# Reading a nanobody interface on a DUF3870 protein

The surface covered by this nanobody joined a helical face to a neighboring strand and loop of its target, a bacterial DUF3870 domain-containing protein. All structures and binding effects described here came from computational prediction, not from experiment.

Target sequence: MYAEHTCFVVGESKSPGNNAITKKYDSFFAGFVVDMKSHEIVDVECTAMLDITVYFVHSLFIGKKMTDGDSVEQAITNRYFGSSQKALIVAFKQAQLKYCDIMNI

Starting nanobody: QVQLVESGGGLVQPGGSLRLSCAASRSLSDFDETGWYRQAPGKERESVASHFEGLKPEYADSVKGRFTISRDNAKNTVYLQMNSLKPEDTAVYYCTTGNYLTGEESWGQGTQVTVSS

Co-folded model of the target and the binder:
Amino acid sequence: MYAEHTCFVVGESKSPGNNAITKKYDSFFAGFVVDMKSHEIVDVECTAMLDITVYFVHSLFIGKKMTDGDSVEQAITNRYFGSSQKALIVAFKQAQLKYCDIMNI
Amino acid sequence: QVQLVESGGGLVQPGGSLRLSCAASRSLSDFDETGWYRQAPGKERESVASHFEGLKPEYADSVKGRFTISRDNAKNTVYLQMNSLKPEDTAVYYCTTGNYLTGEESWGQGTQVTVSS
Repeated sequence: MYAEHTCFVVGESKSPGNNAITKKYDSFFAGFVVDMKSHEIVDVECTAMLDITVYFVHSLFIGKKMTDGDSVEQAITNRYFGSSQKALIVAFKQAQLKYCDIMNI
Repeated sequence: QVQLVESGGGLVQPGGSLRLSCAASRSLSDFDETGWYRQAPGKERESVASHFEGLKPEYADSVKGRFTISRDNAKNTVYLQMNSLKPEDTAVYYCTTGNYLTGEESWGQGTQVTVSS
């Protein structure tokens, strides 16, 4: 159960097709539970085929701030080498923009 | 909808260099990723180089150290510098852009590169 001062924000991204003849859109989602007082990410879950991917991504984000996009992007860039790396970056940026807009910051 | 127009292709000797240009009809800042694909006759298209904003460029193993992708945002143009060209680089080269919010991918019409003595 999440505290009353948390919110839930979802970012979505769609990877462009990998084959020039056949365009294929893959939807990727990342949901963030954010403490609105501190802007801290207190929980996260994303689209993944492997449970360990979900756990690892969780470990990258927990404790970071939704307002500190550079720190989050560096963590993804440096430590998450899954095929969804770019999708995760974009989904986070979208969620960050939504959160900052909601919070007027 | 973006239009992409490639130029700079042609006939070149082995060991030579070419620079491909790709002019976009819109600001390149509208796209998360730019790149180059190539297709030789009878072969599938393959990624040659790509650049996702904020990350290092990626290259096919066959072109690493010889090809360099770059961009000029003021001119809305993507470049591919091709050095030490080999006959195996002969192909039609396509410029691409990708948008990860929509999943859309745009392609140019291609420019022919022929490496032959």

Numbering runs sequentially along each chain rather than following an antibody scheme. Mutations always belong to the binder, and each mutant was built on and compared with the running best, initially the starting design.

## 1. G103L

Gly103, in CDR3, shared a backbone hydrogen bond with the target's Lys14. Our model suggested that G103L hindered recognition of the target. No reliable binding mode emerged, perhaps because a side chain crowded the close approach of the two backbones.

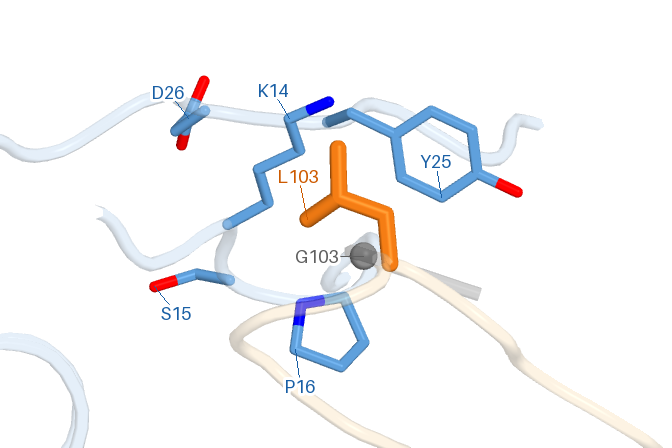
G103L overlaid on the earlier pose near target Lys14, Pro16 and Tyr25, with the old side chain gray, the new one orange and target residues blue. Each close-up shows one of several predicted models, with close polar atoms joined by dashes; a bond that most other predictions lack is treated as absent in the text.

## 2. T102P and G103M

In CDR3, Thr102 only grazed target Lys14, while Gly103 bonded to its backbone. With T102P and G103M installed, the binder was predicted to be inferior, and its placement became uncertain. Losing glycine may again have mattered, though proline could also have distorted the loop.

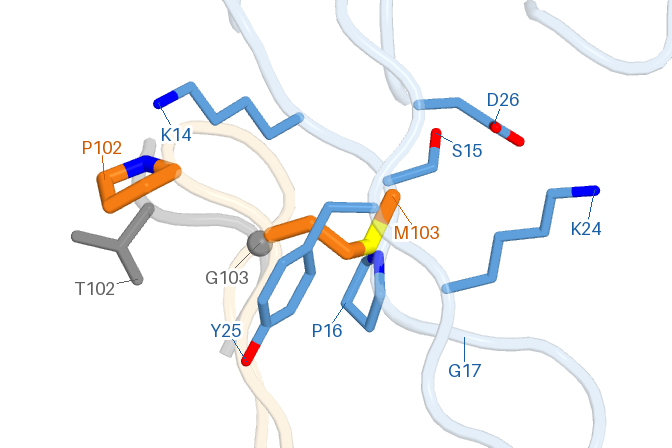
T102P and G103M overlaid on the earlier pose near target Lys14, Ser15 and Pro16.

## 3. E33N and N99R

Glu33 in CDR1 formed a salt bridge with target Lys86, and Asn99 in CDR3 brushed target Lys14 and Pro16. For E33N with N99R, the computed verdict was strongly unfavorable. The complex was no longer well defined. Removing an acid and adding a base both plausibly suited this lysine-bearing surface poorly.

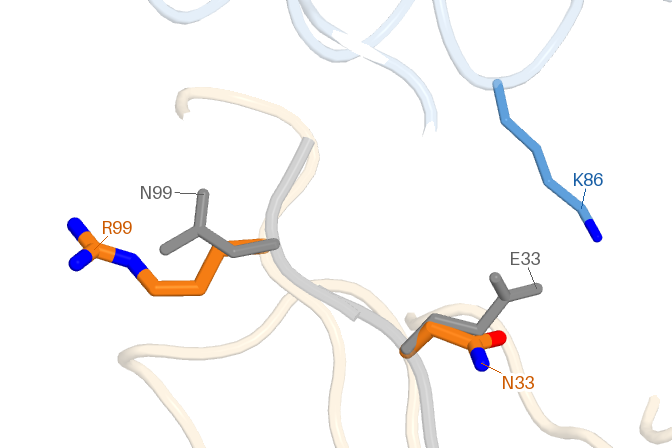
E33N and N99R, shown with target Lys86.

## 4. F52Y and T102I

Phe52 in CDR2 rested against target Lys86, Ile89 and Val90, whereas Thr102 hardly reached target Lys14. Carrying F52Y and T102I, the binder fell far below the running best in prediction, with no dependable pose. A hydroxyl may have been awkward on this largely nonpolar patch, but either mutation could have been responsible.

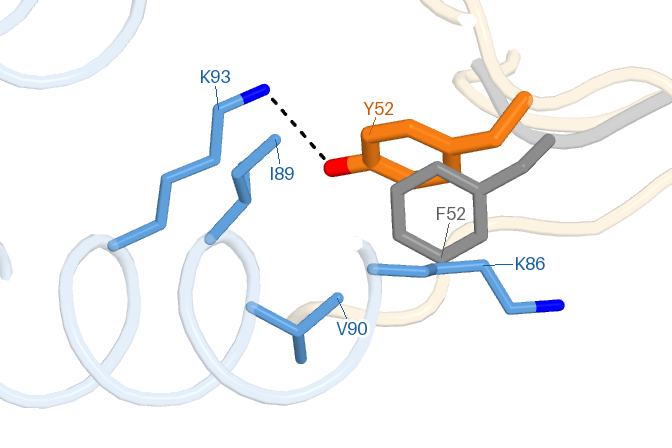
F52Y beside target Lys86, Ile89 and Val90.

## 5. E104W

Glu104 in CDR3 made only glancing contact with target Pro16. With E104W, the binder was expected to bind much less avidly, and it found no settled position. So light a contact did not explain the loss; added bulk or the missing negative charge might have.

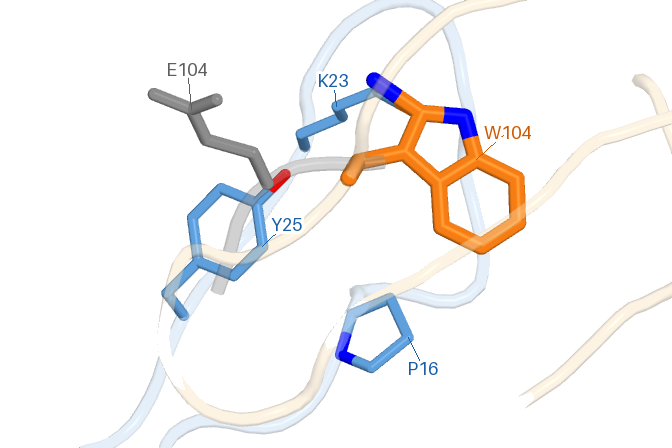
E104W near target Pro16, Lys23 and Tyr25.

## 6. E58F and Y100V

Glu58 in CDR2 made a salt bridge to target Lys86. Tyr100 in CDR3 formed a backbone hydrogen bond with target Lys14 and lay against Ser15, Pro16, Lys86 and Val90. Predicted affinity after E58F and Y100V was sharply reduced, and docking was uncertain. A charge pair and a broad ring had vanished together, so their costs could not be separated.

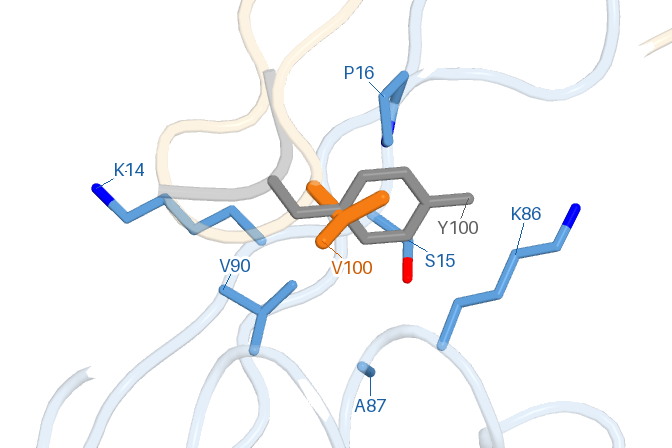
Y100V overlaid on the earlier pose among target Pro16, Lys86 and Val90.

## 7. F52L and Y100N

Both Phe52 and Tyr100 touched target Lys86 and Val90. Our model suggested that F52L with Y100N severely hindered recognition. No convincing complex formed, possibly because two smaller side chains could not cover the surface the rings had shared.

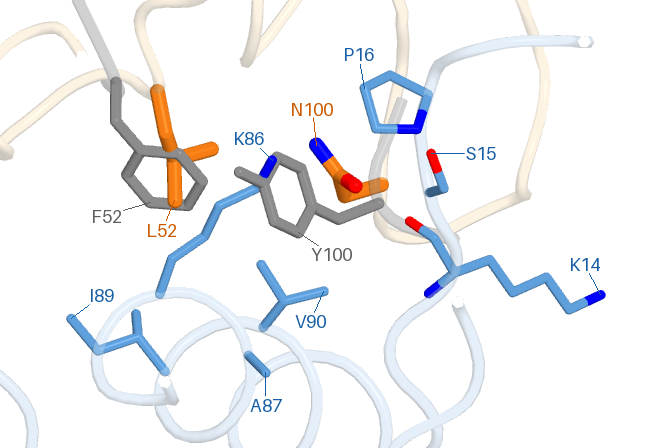
F52L and Y100N near target Pro16, Lys86 and Val90.

## 8. Y100R

Tyr100 spanned the target's Pro16 loop and Lys86 helix. With Y100R alone installed, the binder was predicted to be inferior and lacked a trustworthy pose. Arginine is long, but it probably replaced the ring poorly while bringing positive charge near two target lysines.

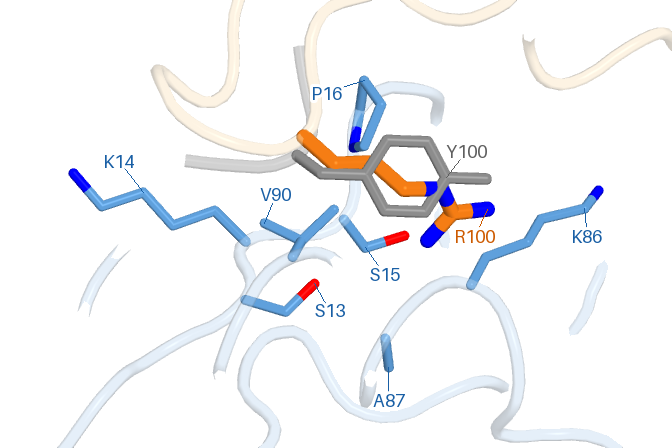
Y100R among target Lys14, Pro16 and Lys86.

## 9. E53P

Glu53 in CDR2 had no consistent contact with the target. For E53P, the computed verdict was favorable, and this mutant became the running best.

Pro53 made no lasting contact either, but its surroundings changed. Binder Phe31 now met target Val90 and Lys93, and binder Leu55 reached target Gln85. Meanwhile, binder Phe52 left target Ile89, Glu105 left target Pro16, and the Glu58 salt bridge disappeared. Proline restricts the backbone, so it may have acted indirectly by shaping CDR2.

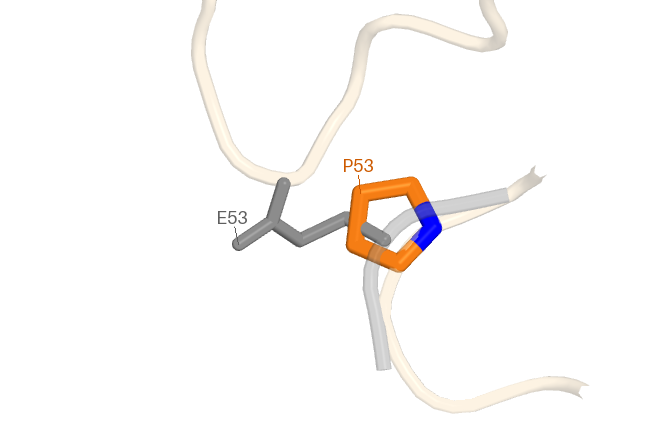
E53P, with no target residue close enough to be drawn.

## 10. Y100Q

In the Pro53 background, Tyr100 had its earlier contacts plus a hydrogen bond to target Lys86. With Y100Q, the binder was predicted to underperform the running best by a wide margin, and its orientation was unresolved. Glutamine can form hydrogen bonds, but presumably could not supply the ring's broad surface.

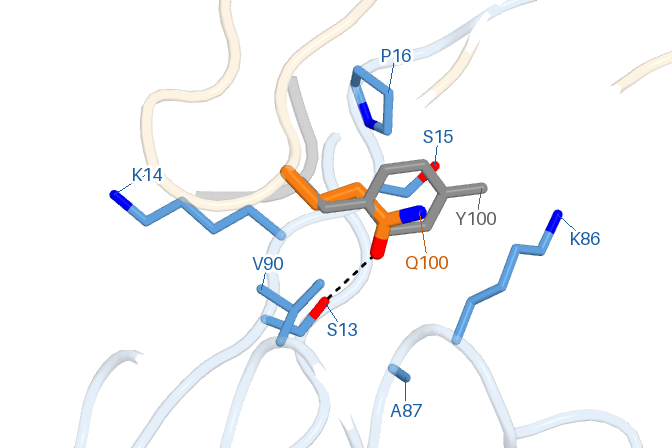
Y100Q among target Lys14, Pro16, Lys86 and Val90.

## 11. G98H and L101V

In CDR3, Gly98 skimmed target Pro16 and Leu101 leaned on target Gln94. With G98H and L101V, the binder was expected to bind about as before, and the pair was not retained.

His98 touched target Pro16 and hydrogen-bonded to the Lys14 backbone, while Val101 still reached Gln94. The binder's Glu58 regained its salt bridge, but Tyr100 lost its hydrogen bond to target Lys86. These changes may have offset one another.

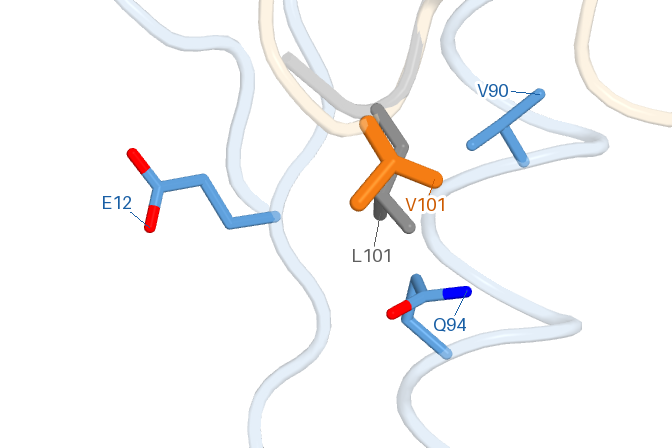
L101V near target Glu12, Val90 and Gln94.

## 12. F31I and Y100S

Phe31 in CDR1 lay against target Val90 and Lys93, while Tyr100 bridged loop and helix. Predicted affinity after F31I and Y100S was greatly reduced, with no clear binding mode. Given the earlier single substitutions of Tyr100, the small serine was the likelier cause, although it was not tested alone.

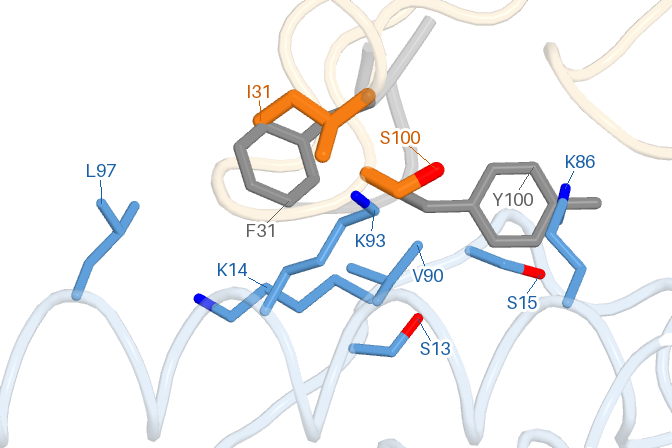
F31I and Y100S near target Lys14, Lys86, Val90 and Lys93.

## 13. F31T and E33F

Phe31 covered target Val90 and Lys93, and Glu33 paired with target Lys86. Our model suggested that F31T with E33F badly hindered recognition, leaving the complex poorly defined. Lys86 had lost its charged partner, a plausible cause, but reduced nonpolar surface at position 31 could also have contributed.

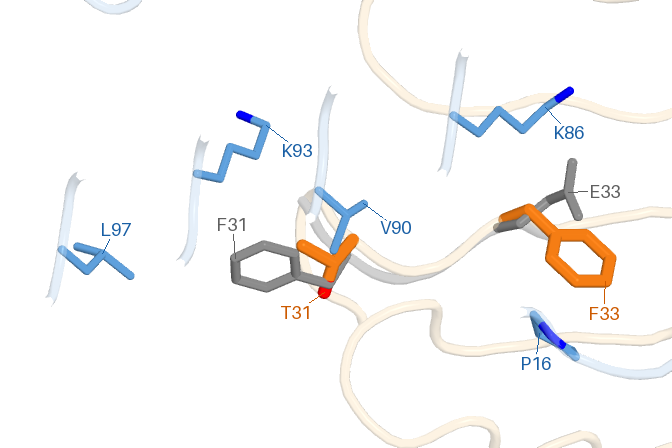
F31T and E33F near target Lys86, Val90 and Lys93.

## 14. Y100R and L101F

Tyr100 sat between target Pro16 and Val90, with Leu101 against target Gln94. With Y100R and L101F installed, the binder was predicted to be far inferior and could not be placed reliably. A ring next door evidently did not compensate for arginine at position 100.

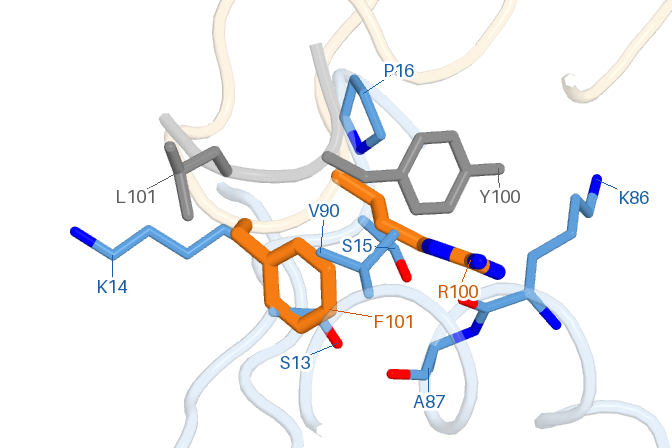
Y100R and L101F overlaid on the earlier pose near target Pro16, Lys86 and Val90.

## 15. L55Y and L101D

Leu55 in CDR2 nestled among target Thr77, Gln85, Lys86 and Ile89, and Leu101 touched target Gln94. For L55Y with L101D, the computed verdict was strongly unfavorable, and no credible pose remained. Tyrosine may have been too bulky, or aspartate costly to shield from water.

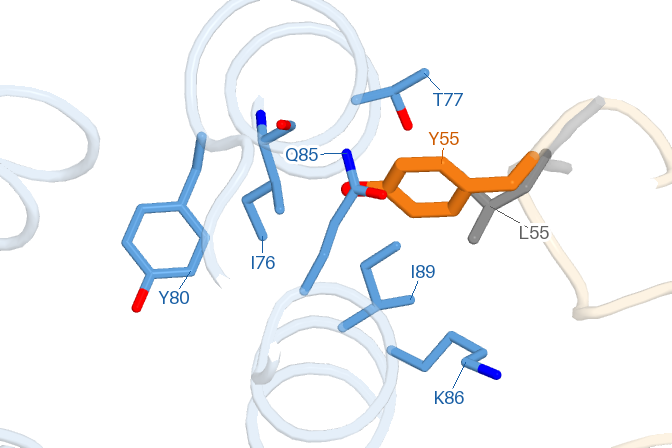
L55Y overlaid on the earlier pose near target Thr77, Gln85, Lys86 and Ile89.

## 16. Y100W

Tyr100 contacted target Lys14, Ser15, Pro16, Lys86 and Val90. With Y100W, the binder performed like the running best in prediction, so tyrosine stayed.

Trp100 preserved the backbone bond and the packing, and added target Ala87, but lacked the hydrogen bond to Lys86. This suggested that a large aromatic surface mattered more than the hydroxyl.

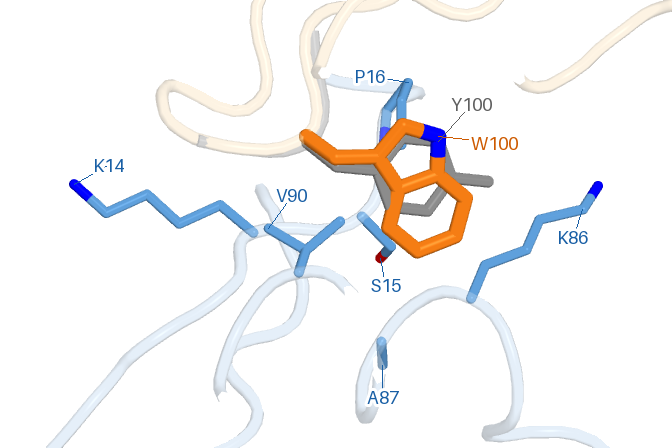
Y100W among target Pro16, Lys86, Ala87 and Val90.

## 17. P53E and G98F

Pro53 had no persistent target contact, and Gly98 only brushed target Pro16. With P53E and G98F, the binder was expected to bind less avidly.

Phe98 lay against target Lys14, Ser15 and Pro16, and the pose shifted. The Glu58 salt bridge returned, but the Phe31 and Leu55 contacts gained with proline were lost. That pattern implicated the reversion, though Phe98 may have shared responsibility.

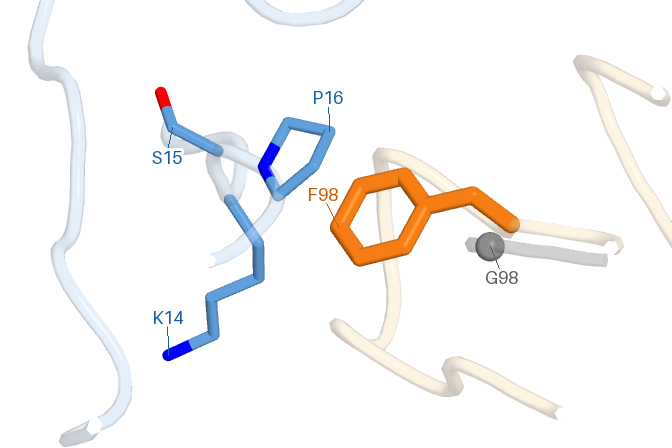
G98F beside target Lys14, Ser15 and Pro16.

## 18. F31I and L101V

Phe31 touched target Val90 and Lys93, and Leu101 touched target Gln94. Predicted affinity after F31I and L101V was improved, and both were carried forward.

Ile31 kept only the Val90 contact, while Val101 stayed against Gln94. Compact, branched side chains may have fitted the helix more comfortably, but the contacts alone did not explain the gain, and neither mutation was isolated.

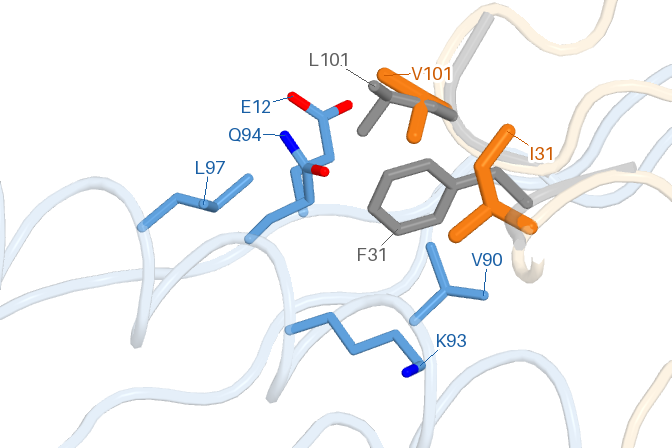
F31I and L101V near target Val90, Lys93 and Gln94.

## What the target wanted

The best design overall combined F31I, E53P and L101V. It was predicted to bind far better than the start, with moderate confidence in the modelled interface.

Final nanobody: QVQLVESGGGLVQPGGSLRLSCAASRSLSDIDETGWYRQAPGKERESVASHFPGLKPEYADSVKGRFTISRDNAKNTVYLQMNSLKPEDTAVYYCTTGNYVTGEESWGQGTQVTVSS

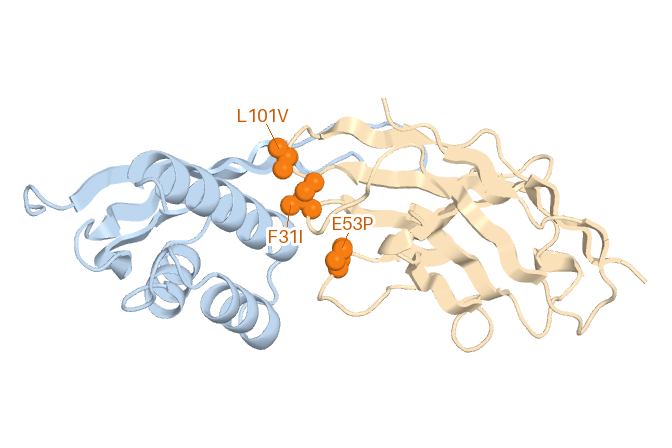
The final complex, with the target pale blue, the binder pale orange and the side chains that differ from the start as orange spheres.

The predictions favored a large aromatic residue, tyrosine or tryptophan, at binder position 100, spanning target Pro16, Lys86 and Val90 while its backbone bonded to Lys14. Along the target's helical face they favored nonpolar side chains: Ile31 and Phe52 at Val90, Leu55 at Thr77 and Gln85, and Val101 at Gln94. Acids complemented the lysines, with binder Glu33 paired to target Lys86 and, in the final model, binder Asp30 to target Lys93. Proline was preferred at position 53, despite making no steady contact.

The predictions argued against glutamine or arginine at position 100, leucine at 103 and tryptophan at 104. Less firmly, because the evidence came from paired mutations, they discouraged small residues at 100 and replacing Glu33, Phe52 or Leu55.